# Side-chain changes in a minibinder against an Arf-GAP domain protein

The target was an Arf-GAP domain-containing protein from rosids, possibly a single domain of it. Its binding site was built mainly from helices and loops and mixed hydrophobic with polar side chains.

Target sequence: MNEKASVTKELNARHRKIIEGLLKLPENRECADCKAKGPRWASVNLGIFICMQCSGIHRSLGVHISKVRSATLDTWLPEQVAFIQCKLFVRS

Starting minibinder, 64 residues: NESSFRRIIRREMISPLRFLLSPIMKKIQSIQNSSDSKESREKIKALKELAKTVIYLIDILLQQ

Modelled complex:
């Protein structure tokens, strides 16, 4: 069974809107690591948005340390989207 | 309830760790951008090990 096929077209469209909305929040307009503007990558297990250069550094640490996804090009799993939403509302 | 209280305290511990991680990652990026020598590669390697340790702690706390 194709795991990517389990994310429906409708669900992926909803995820896109959610991620785009998160990227517009003031706290996410800068890379969580280096403060470079306009991050388009994420570490989905750490719940942060990062720039391309920092994403490369994260990848070099190993997938068991940081799981990198493109915020604009990759299909995220539902639990990854839910996690990053929840992480931004730490006290909720 | 104490369980909910511990979860709130644990989450408040994550913010300082993220704050600590940021300068480590900035330093790696800065060295990568400014030099490519044996000394700079060794320093980057050490900084990456430190970054892994900090990230490991964050990940443990996030898994609550």

Helix 1 of the binder ran past target Val90, Leu46, Asp33, Cys34, Ile57 and Gln53. Helix 2 met target Ser60, Leu61, Ile65, Leu46, Phe83 and Lys87. All structures were computed, and the binding outcomes drawn from them were predictions, not measurements.

## 1. Lys26Asn

The first candidate replaced binder Lys26, which rested against target Cys34 from helix 1. It was predicted to bind much worse than the starting design. Asn26 still met Cys34, but in helix 2, binder Ile58 lost target Leu46 and binder Leu62 lost target Phe83. The cost may have arisen from these distant losses.

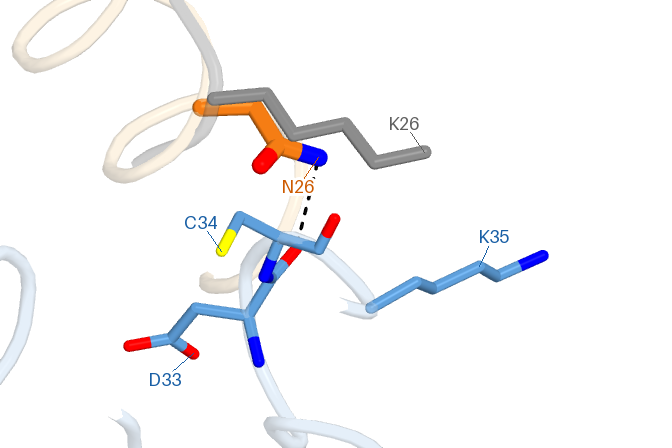
Lys26Asn near target Asp33, Cys34 and Lys35, with the old side chain gray, the new one orange and target residues blue. The close-ups each come from a single predicted structure, whose polar contacts are dashed; some don't hold up in repeat predictions, and the text doesn't count them.

## 2. Gln32Met

Binder Gln32, in helix 1, only grazed target Gln53 and Ile57. Changing it to methionine was predicted to be strongly damaging. Met32 settled against Ile57, but binder Arg11 lost its hydrogen bond to the backbone of target Val90, binder Ile58 left target Leu46, and binder Arg18 came near the like charge of target Arg91. These effects probably outweighed the new hydrophobic contact.

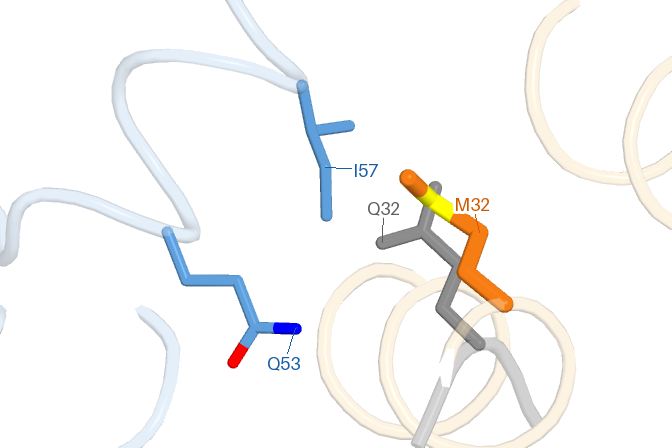
Gln32Met beside target Gln53 and Ile57.

## 3. Ile8Trp/Gln32Asp

This candidate enlarged binder Ile8, which had no stable target contact, and put an acid in place of the lightly touching Gln32. It was predicted to bind worse than the starting design. Neither new residue engaged the target, so the contacts offered little explanation, and neither change could be singled out.

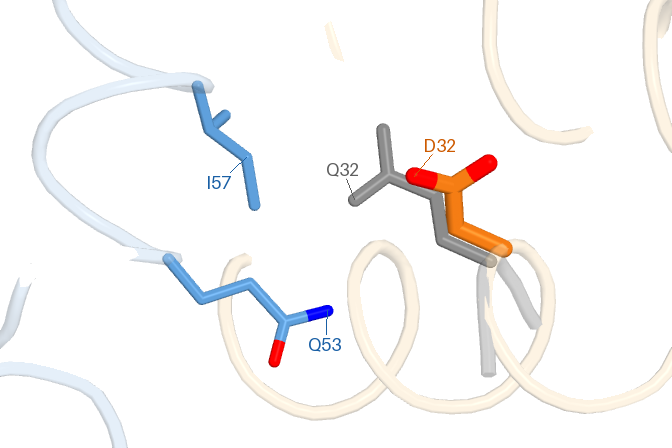
Gln32Asp beside target Gln53 and Ile57.

## 4. Gln32Val

Binder Gln32, at the edge of target Gln53 and Ile57, next became valine. Predicted binding was much worse, and the binder could not be placed reliably on the target. Every candidate that replaced this glutamine had fared worse, suggesting that a long, neutral, polar side chain suited the position for reasons its faint contacts did not reveal.

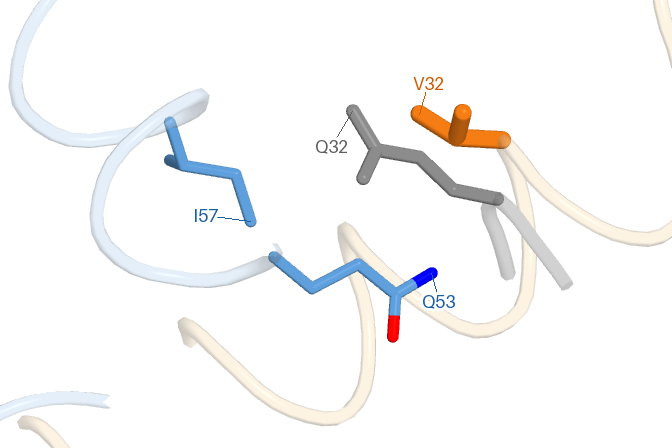
Gln32Val with target Gln53 and Ile57.

## 5. Arg18Tyr/Leu62Val

Binder Arg18, in helix 1, hydrogen-bonded to the backbone of target Leu46 and lay near the like charge of target Lys87. Binder Leu62, in helix 2, nestled against target Leu46, Phe83 and Lys87. Replacing both was predicted to be highly damaging, and no dependable binding arrangement emerged. Losing arginine's hydrogen bond, leucine's reach or both may have been responsible.

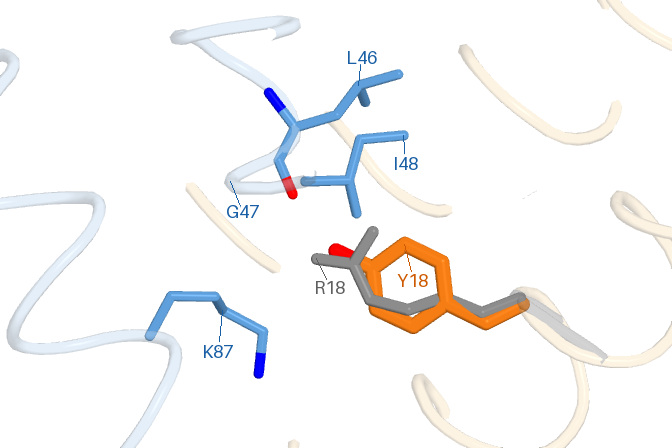
Arg18Tyr, overlaid on the earlier design's pose, near target Leu46, Ile48 and Lys87.

## 6. Leu62Phe

Here binder Leu62 alone was changed, placing an aromatic ring where leucine had met target Leu46, Phe83 and Lys87. The candidate was predicted to bind worse. Phe62 retained only Phe83, although binder Ser22 gained a hydrogen bond to the backbone of target Ala32. The flat ring apparently fitted among these neighbors less well than leucine did.

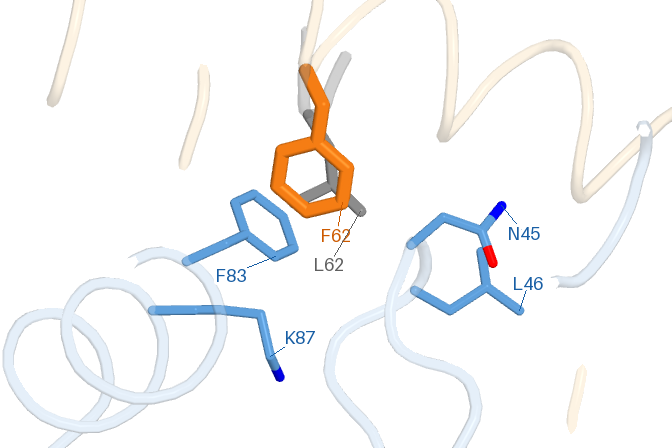
Leu62Phe among target Asn45, Leu46, Phe83 and Lys87.

## 7. Arg11Trp/Glu12Trp

Tryptophans replaced two helix 1 residues: Arg11, which lay against target Val90 and hydrogen-bonded to its backbone, and Glu12, which had no lasting contact. The pair was predicted to be severely damaging. Trp11 still touched Val90 but lacked the hydrogen bond, Trp12 found no partner, and binder Asp59 gained a hydrogen bond to target Asn45. The lost bond or the exchange of two charges for bulky rings could have caused the decline.

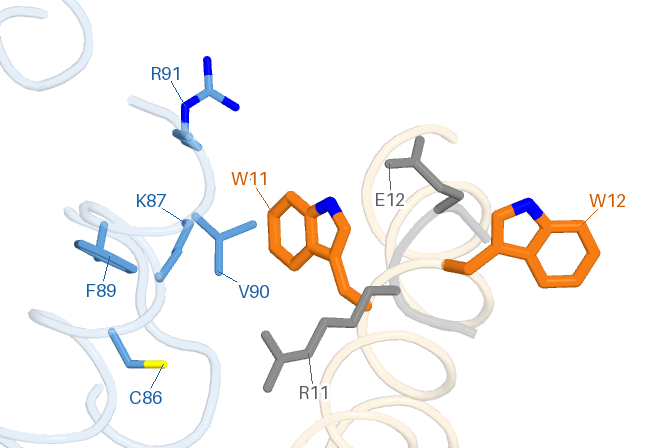
Arg11Trp/Glu12Trp near target Phe89, Val90 and Arg91.

## 8. Arg18Ile/Ile58Trp

Both replaced binder residues had engaged target Leu46, Arg18 by hydrogen-bonding to its backbone and Ile58 by hydrophobic packing. The candidate was predicted to bind worse. The binder shifted, with Ile18 meeting target Leu46 and Ile48 and Trp58 holding no stable contact. Helix 1 gained some contacts, but binder Ile55 and Leu62 both left Leu46. The loosened grip of helix 2 was a plausible cause, though it could not be assigned to either change.

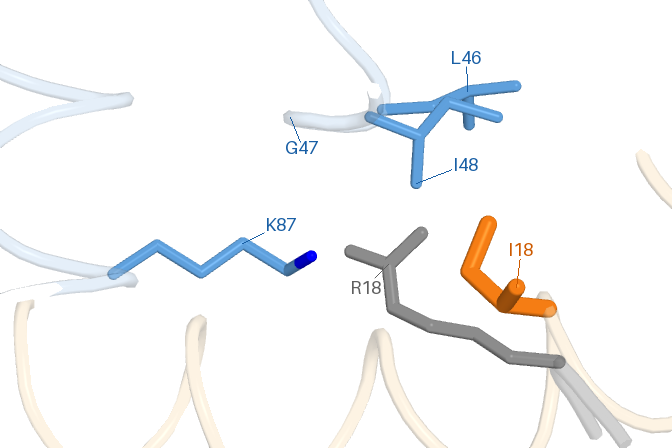
Arg18Ile near target Leu46, Ile48 and Lys87.

## 9. Glu12Asp/Lys48Thr

This candidate shortened the noncontacting binder Glu12 and replaced Lys48 of helix 2, which hydrogen-bonded to target Ser60 and lay along target Leu61. It was predicted to bind far worse, and its position on the target was uncertain. Threonine was probably too short to do lysine's work, although the pairing did not isolate that change.

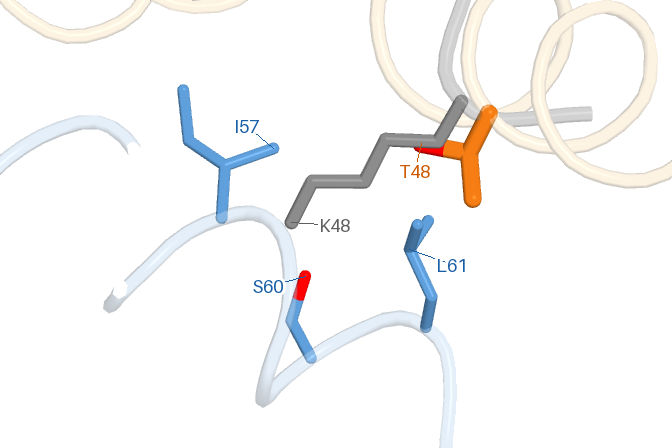
Lys48Thr with target Ile57, Ser60 and Leu61.

## 10. Gln29Leu

Binder Gln29, in helix 1, touched target Cys34 and Gln53 and hydrogen-bonded to the latter. Leucine here was predicted to be advantageous, and this candidate became the best design so far. Leu29 kept both neighbors and added target Cys54 and Ile57, while the backbone of binder Leu62 gained a hydrogen bond to target Lys87. Broader hydrophobic packing seemed to outweigh the loss of the hydrogen bonds made by binder Gln29, Asn33 and Arg11.

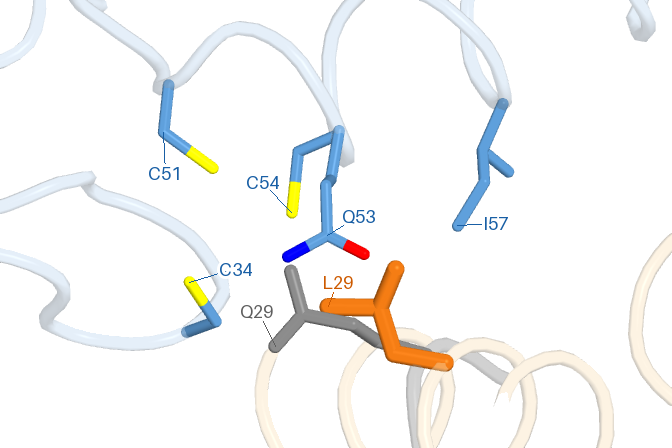
Gln29Leu among target Cys34, Gln53, Cys54 and Ile57.

## 11. Ile58Glu

With Gln29Leu carried forward, glutamate replaced binder Ile58, a helix 2 partner of target Leu46. The candidate was predicted to bind much worse than the best design so far. Glu58 made no stable contact, and the binder moved. Its Ile9 reached target Val90, but its Arg18 lost the bond to Leu46 and its Leu62 left target Leu46 and Phe83. A charge was probably ill suited to this hydrophobic patch.

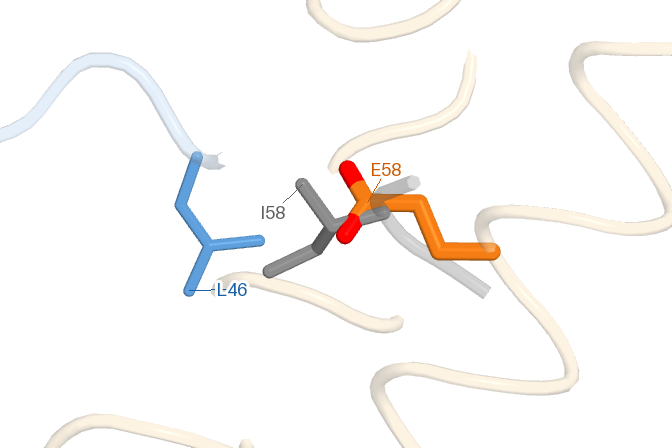
Ile58Glu beside target Leu46.

## 12. Asp59Val/Gln63Asn

Near the end of binder helix 2, Asp59 only brushed target Asn45, and Gln63 had no regular partner. With valine and asparagine in their places, the candidate was predicted to bind better, and both changes joined Gln29Leu in the best design so far. Val59 packed against target Leu46, while Asn63 just reached target Phe83. Extra hydrophobic cover for Leu46 was a likely reason, but neither change was tested alone.

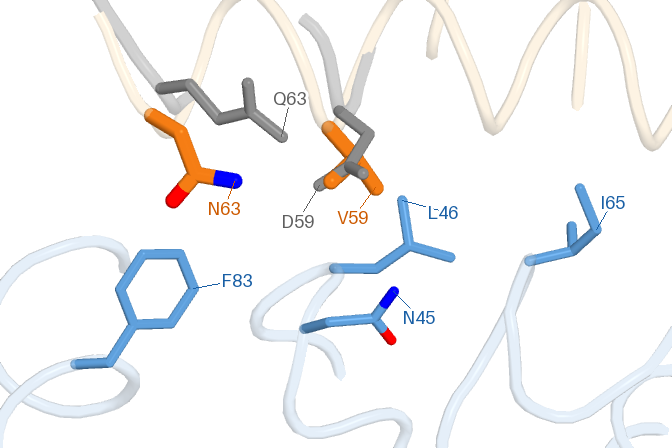
Asp59Val/Gln63Asn near target Asn45, Leu46, Ile65 and Phe83.

## 13. Ser15Arg/Ser22Gly

Two helix 1 serines were replaced: Ser15, which had no stable contact, and Ser22, which hydrogen-bonded to the backbone of target Asp33. The pair was predicted to be tolerated without gain and was not kept. Arg15 skimmed target Ser92 and Gly22 scarcely met Asp33, suggesting that the hydrogen bond contributed little.

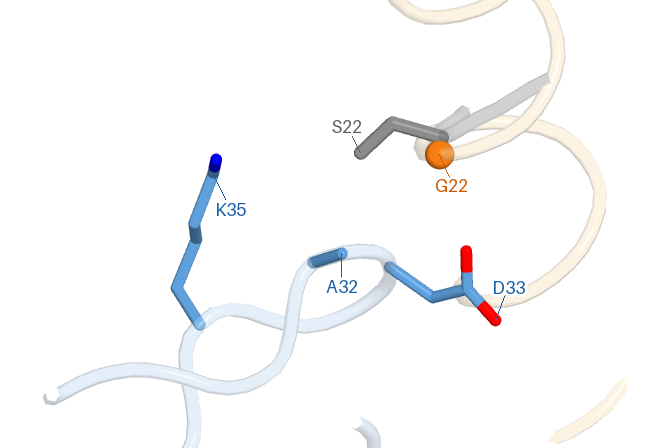
Ser22Gly near target Ala32, Asp33 and Lys35.

## 14. Lys26Arg/Ile58Glu

Binder Lys26, against target Cys34, became arginine, and binder Ile58, against target Leu46, became glutamate. The combination was predicted to be strongly damaging. Both new residues kept those partners, but binder Arg18 traded its bond to Leu46 for a salt bridge with target Asp33, and packing around binder Met25 and Leu29 rearranged. Since Ile58Glu had been costly alone, charge beside Leu46 was the likelier cause.

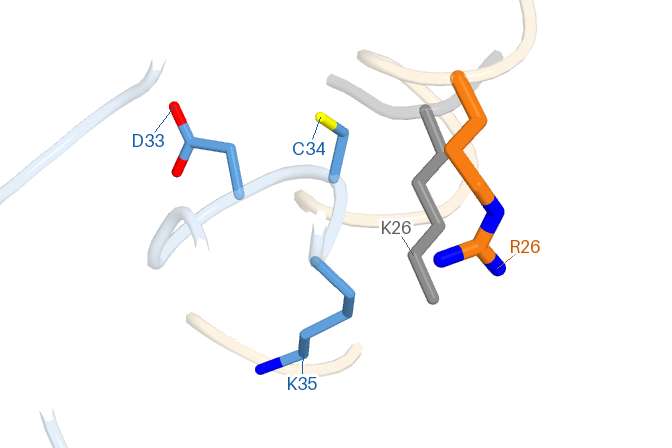
Lys26Arg near target Asp33, Cys34 and Lys35.

## 15. Arg6Glu

This change reversed the charge of binder Arg6, which sat early in helix 1 without a target partner. Predicted binding was essentially unchanged, and the change was not retained. Glu6 also stayed clear of the target, which probably explained the indifference.

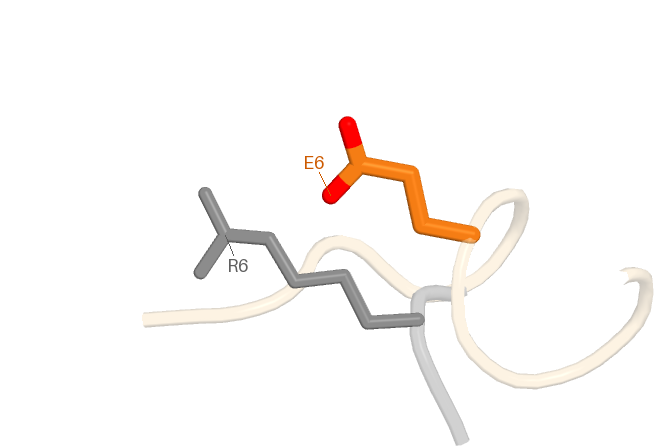
Arg6Glu, with no target residue near enough to be drawn.

## 16. Glu12His/Ser15Arg

Neither Glu12 nor Ser15 of binder helix 1 held a stable target contact. Histidine and arginine there were predicted to be tolerated, leaving the best design so far as it was. Neither new side chain engaged the target, consistent with both positions lying outside the interface.

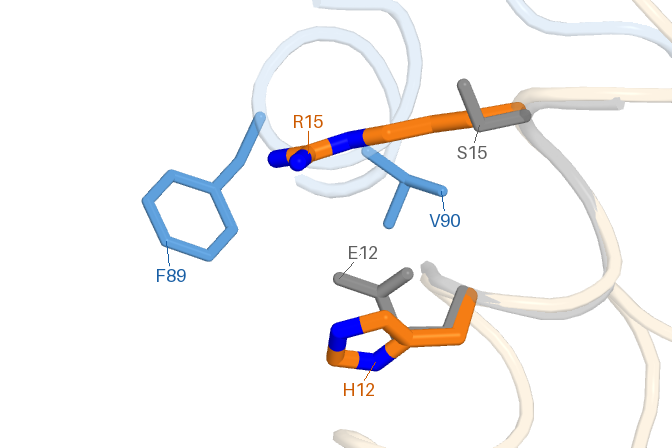
Glu12His/Ser15Arg with target Phe89 and Val90.

## 17. Lys48Thr

Binder Lys48, the partner of target Ser60 and Leu61, was now changed alone. The candidate was predicted to bind much worse. Thr48 lost the hydrogen bond and hardly reached Leu61. Binder Met25 also lost target His58, while binder Tyr56 gained target Ile65. Lysine's length probably mattered, allowing its carbon chain to pack while its amine reached Ser60.

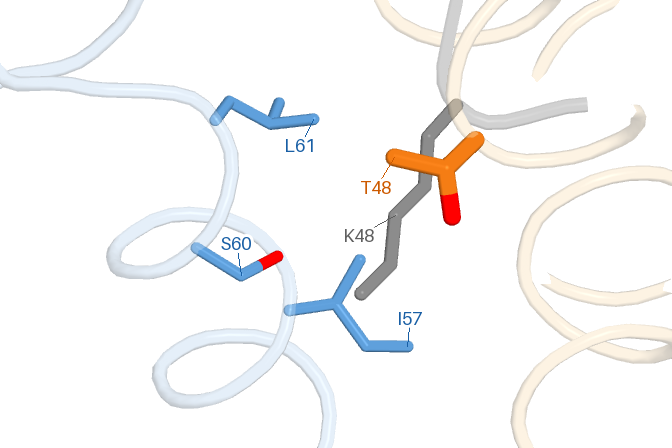
Lys48Thr beside target Ile57, Ser60 and Leu61.

## 18. Met25Ile

Binder Met25, in helix 1, lay against target Asp33, Ile57 and His58. With isoleucine, the candidate was predicted to bind about equally well and was not adopted. Ile25 kept Asp33 and Ile57 and exchanged His58 for target Cys54, while binder Leu29 lost target Cys34 and Cys54. Hydrophobic packing appeared to be redistributed without net benefit.

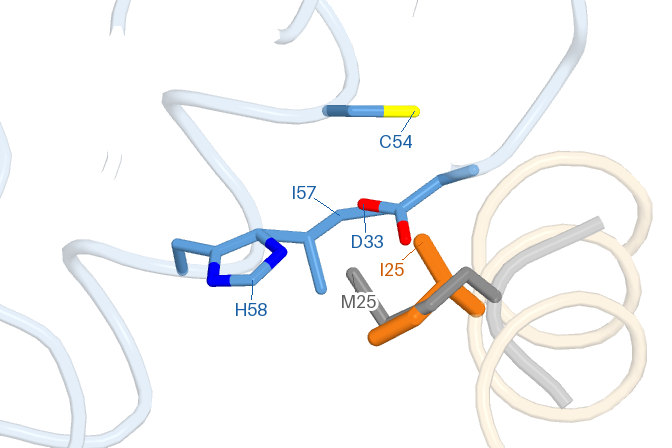
Met25Ile among target Asp33, Cys54, Ile57 and His58.

## 19. Ser22Gly

This single change removed the hydroxyl through which binder Ser22 bonded to the backbone of target Asp33. It was predicted to be neutral and was not carried forward. Gly22 made only glancing contact with Asp33, supporting the inference that this hydrogen bond was dispensable.

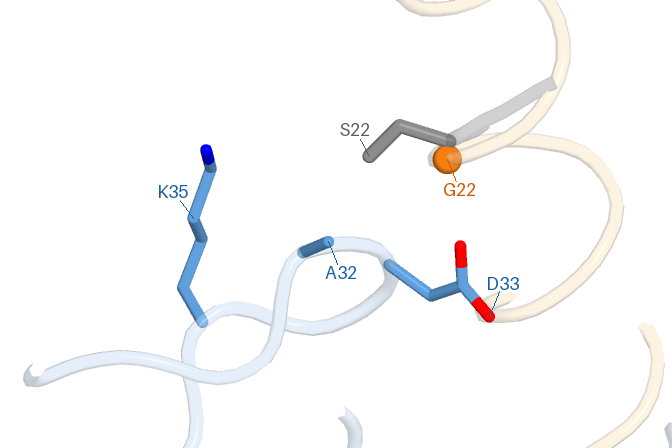
Ser22Gly beside target Ala32, Asp33 and Lys35.

## The final design and the target's preferences

The best design overall carried Gln29Leu/Asp59Val/Gln63Asn. It was predicted to bind better than the starting design, and its interface was modeled with confidence.

Final sequence: NESSFRRIIRREMISPLRFLLSPIMKKILSIQNSSDSKESREKIKALKELAKTVIYLIVILLNQ

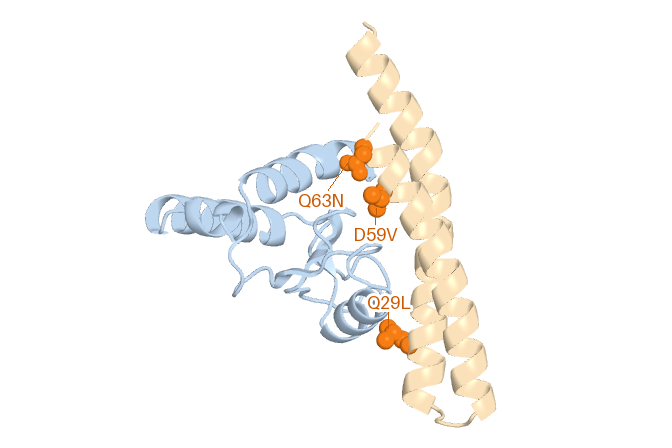
The final complex, with the target pale blue, the binder pale orange and the side chains of Gln29Leu/Asp59Val/Gln63Asn as orange spheres.

The predictions favored aliphatic side chains over two target patches. Around target Cys34, Cys54 and Ile57, helix 1 supplied Leu29, Ile28 and either methionine or isoleucine at position 25. Around target Leu46, helix 2 supplied Ile55, Ile58, Leu62 and Val59, the last introduced together with Asn63. Long, basic binder residues bordered these patches: Lys48 reached target Ser60 and Leu61, Lys26 met target Cys34, and Arg18 bonded to the backbone of target Leu46. Binder Lys52 covered target Leu61 and Ile65. Of these binder residues, Arg18 was never changed alone, and Ile28, Lys52 and Ile55 were never varied.

On the binder, the predictions disfavored a negative charge at position 58, phenylalanine at 62, shorter side chains at 26 or 48, paired tryptophans at 11 and 12, and the tested replacements of Gln32. The changes at positions 6, 15 and 22 made little difference. Overall, they favored close hydrophobic packing by moderately sized side chains, with the long polar residues at its margins preserved.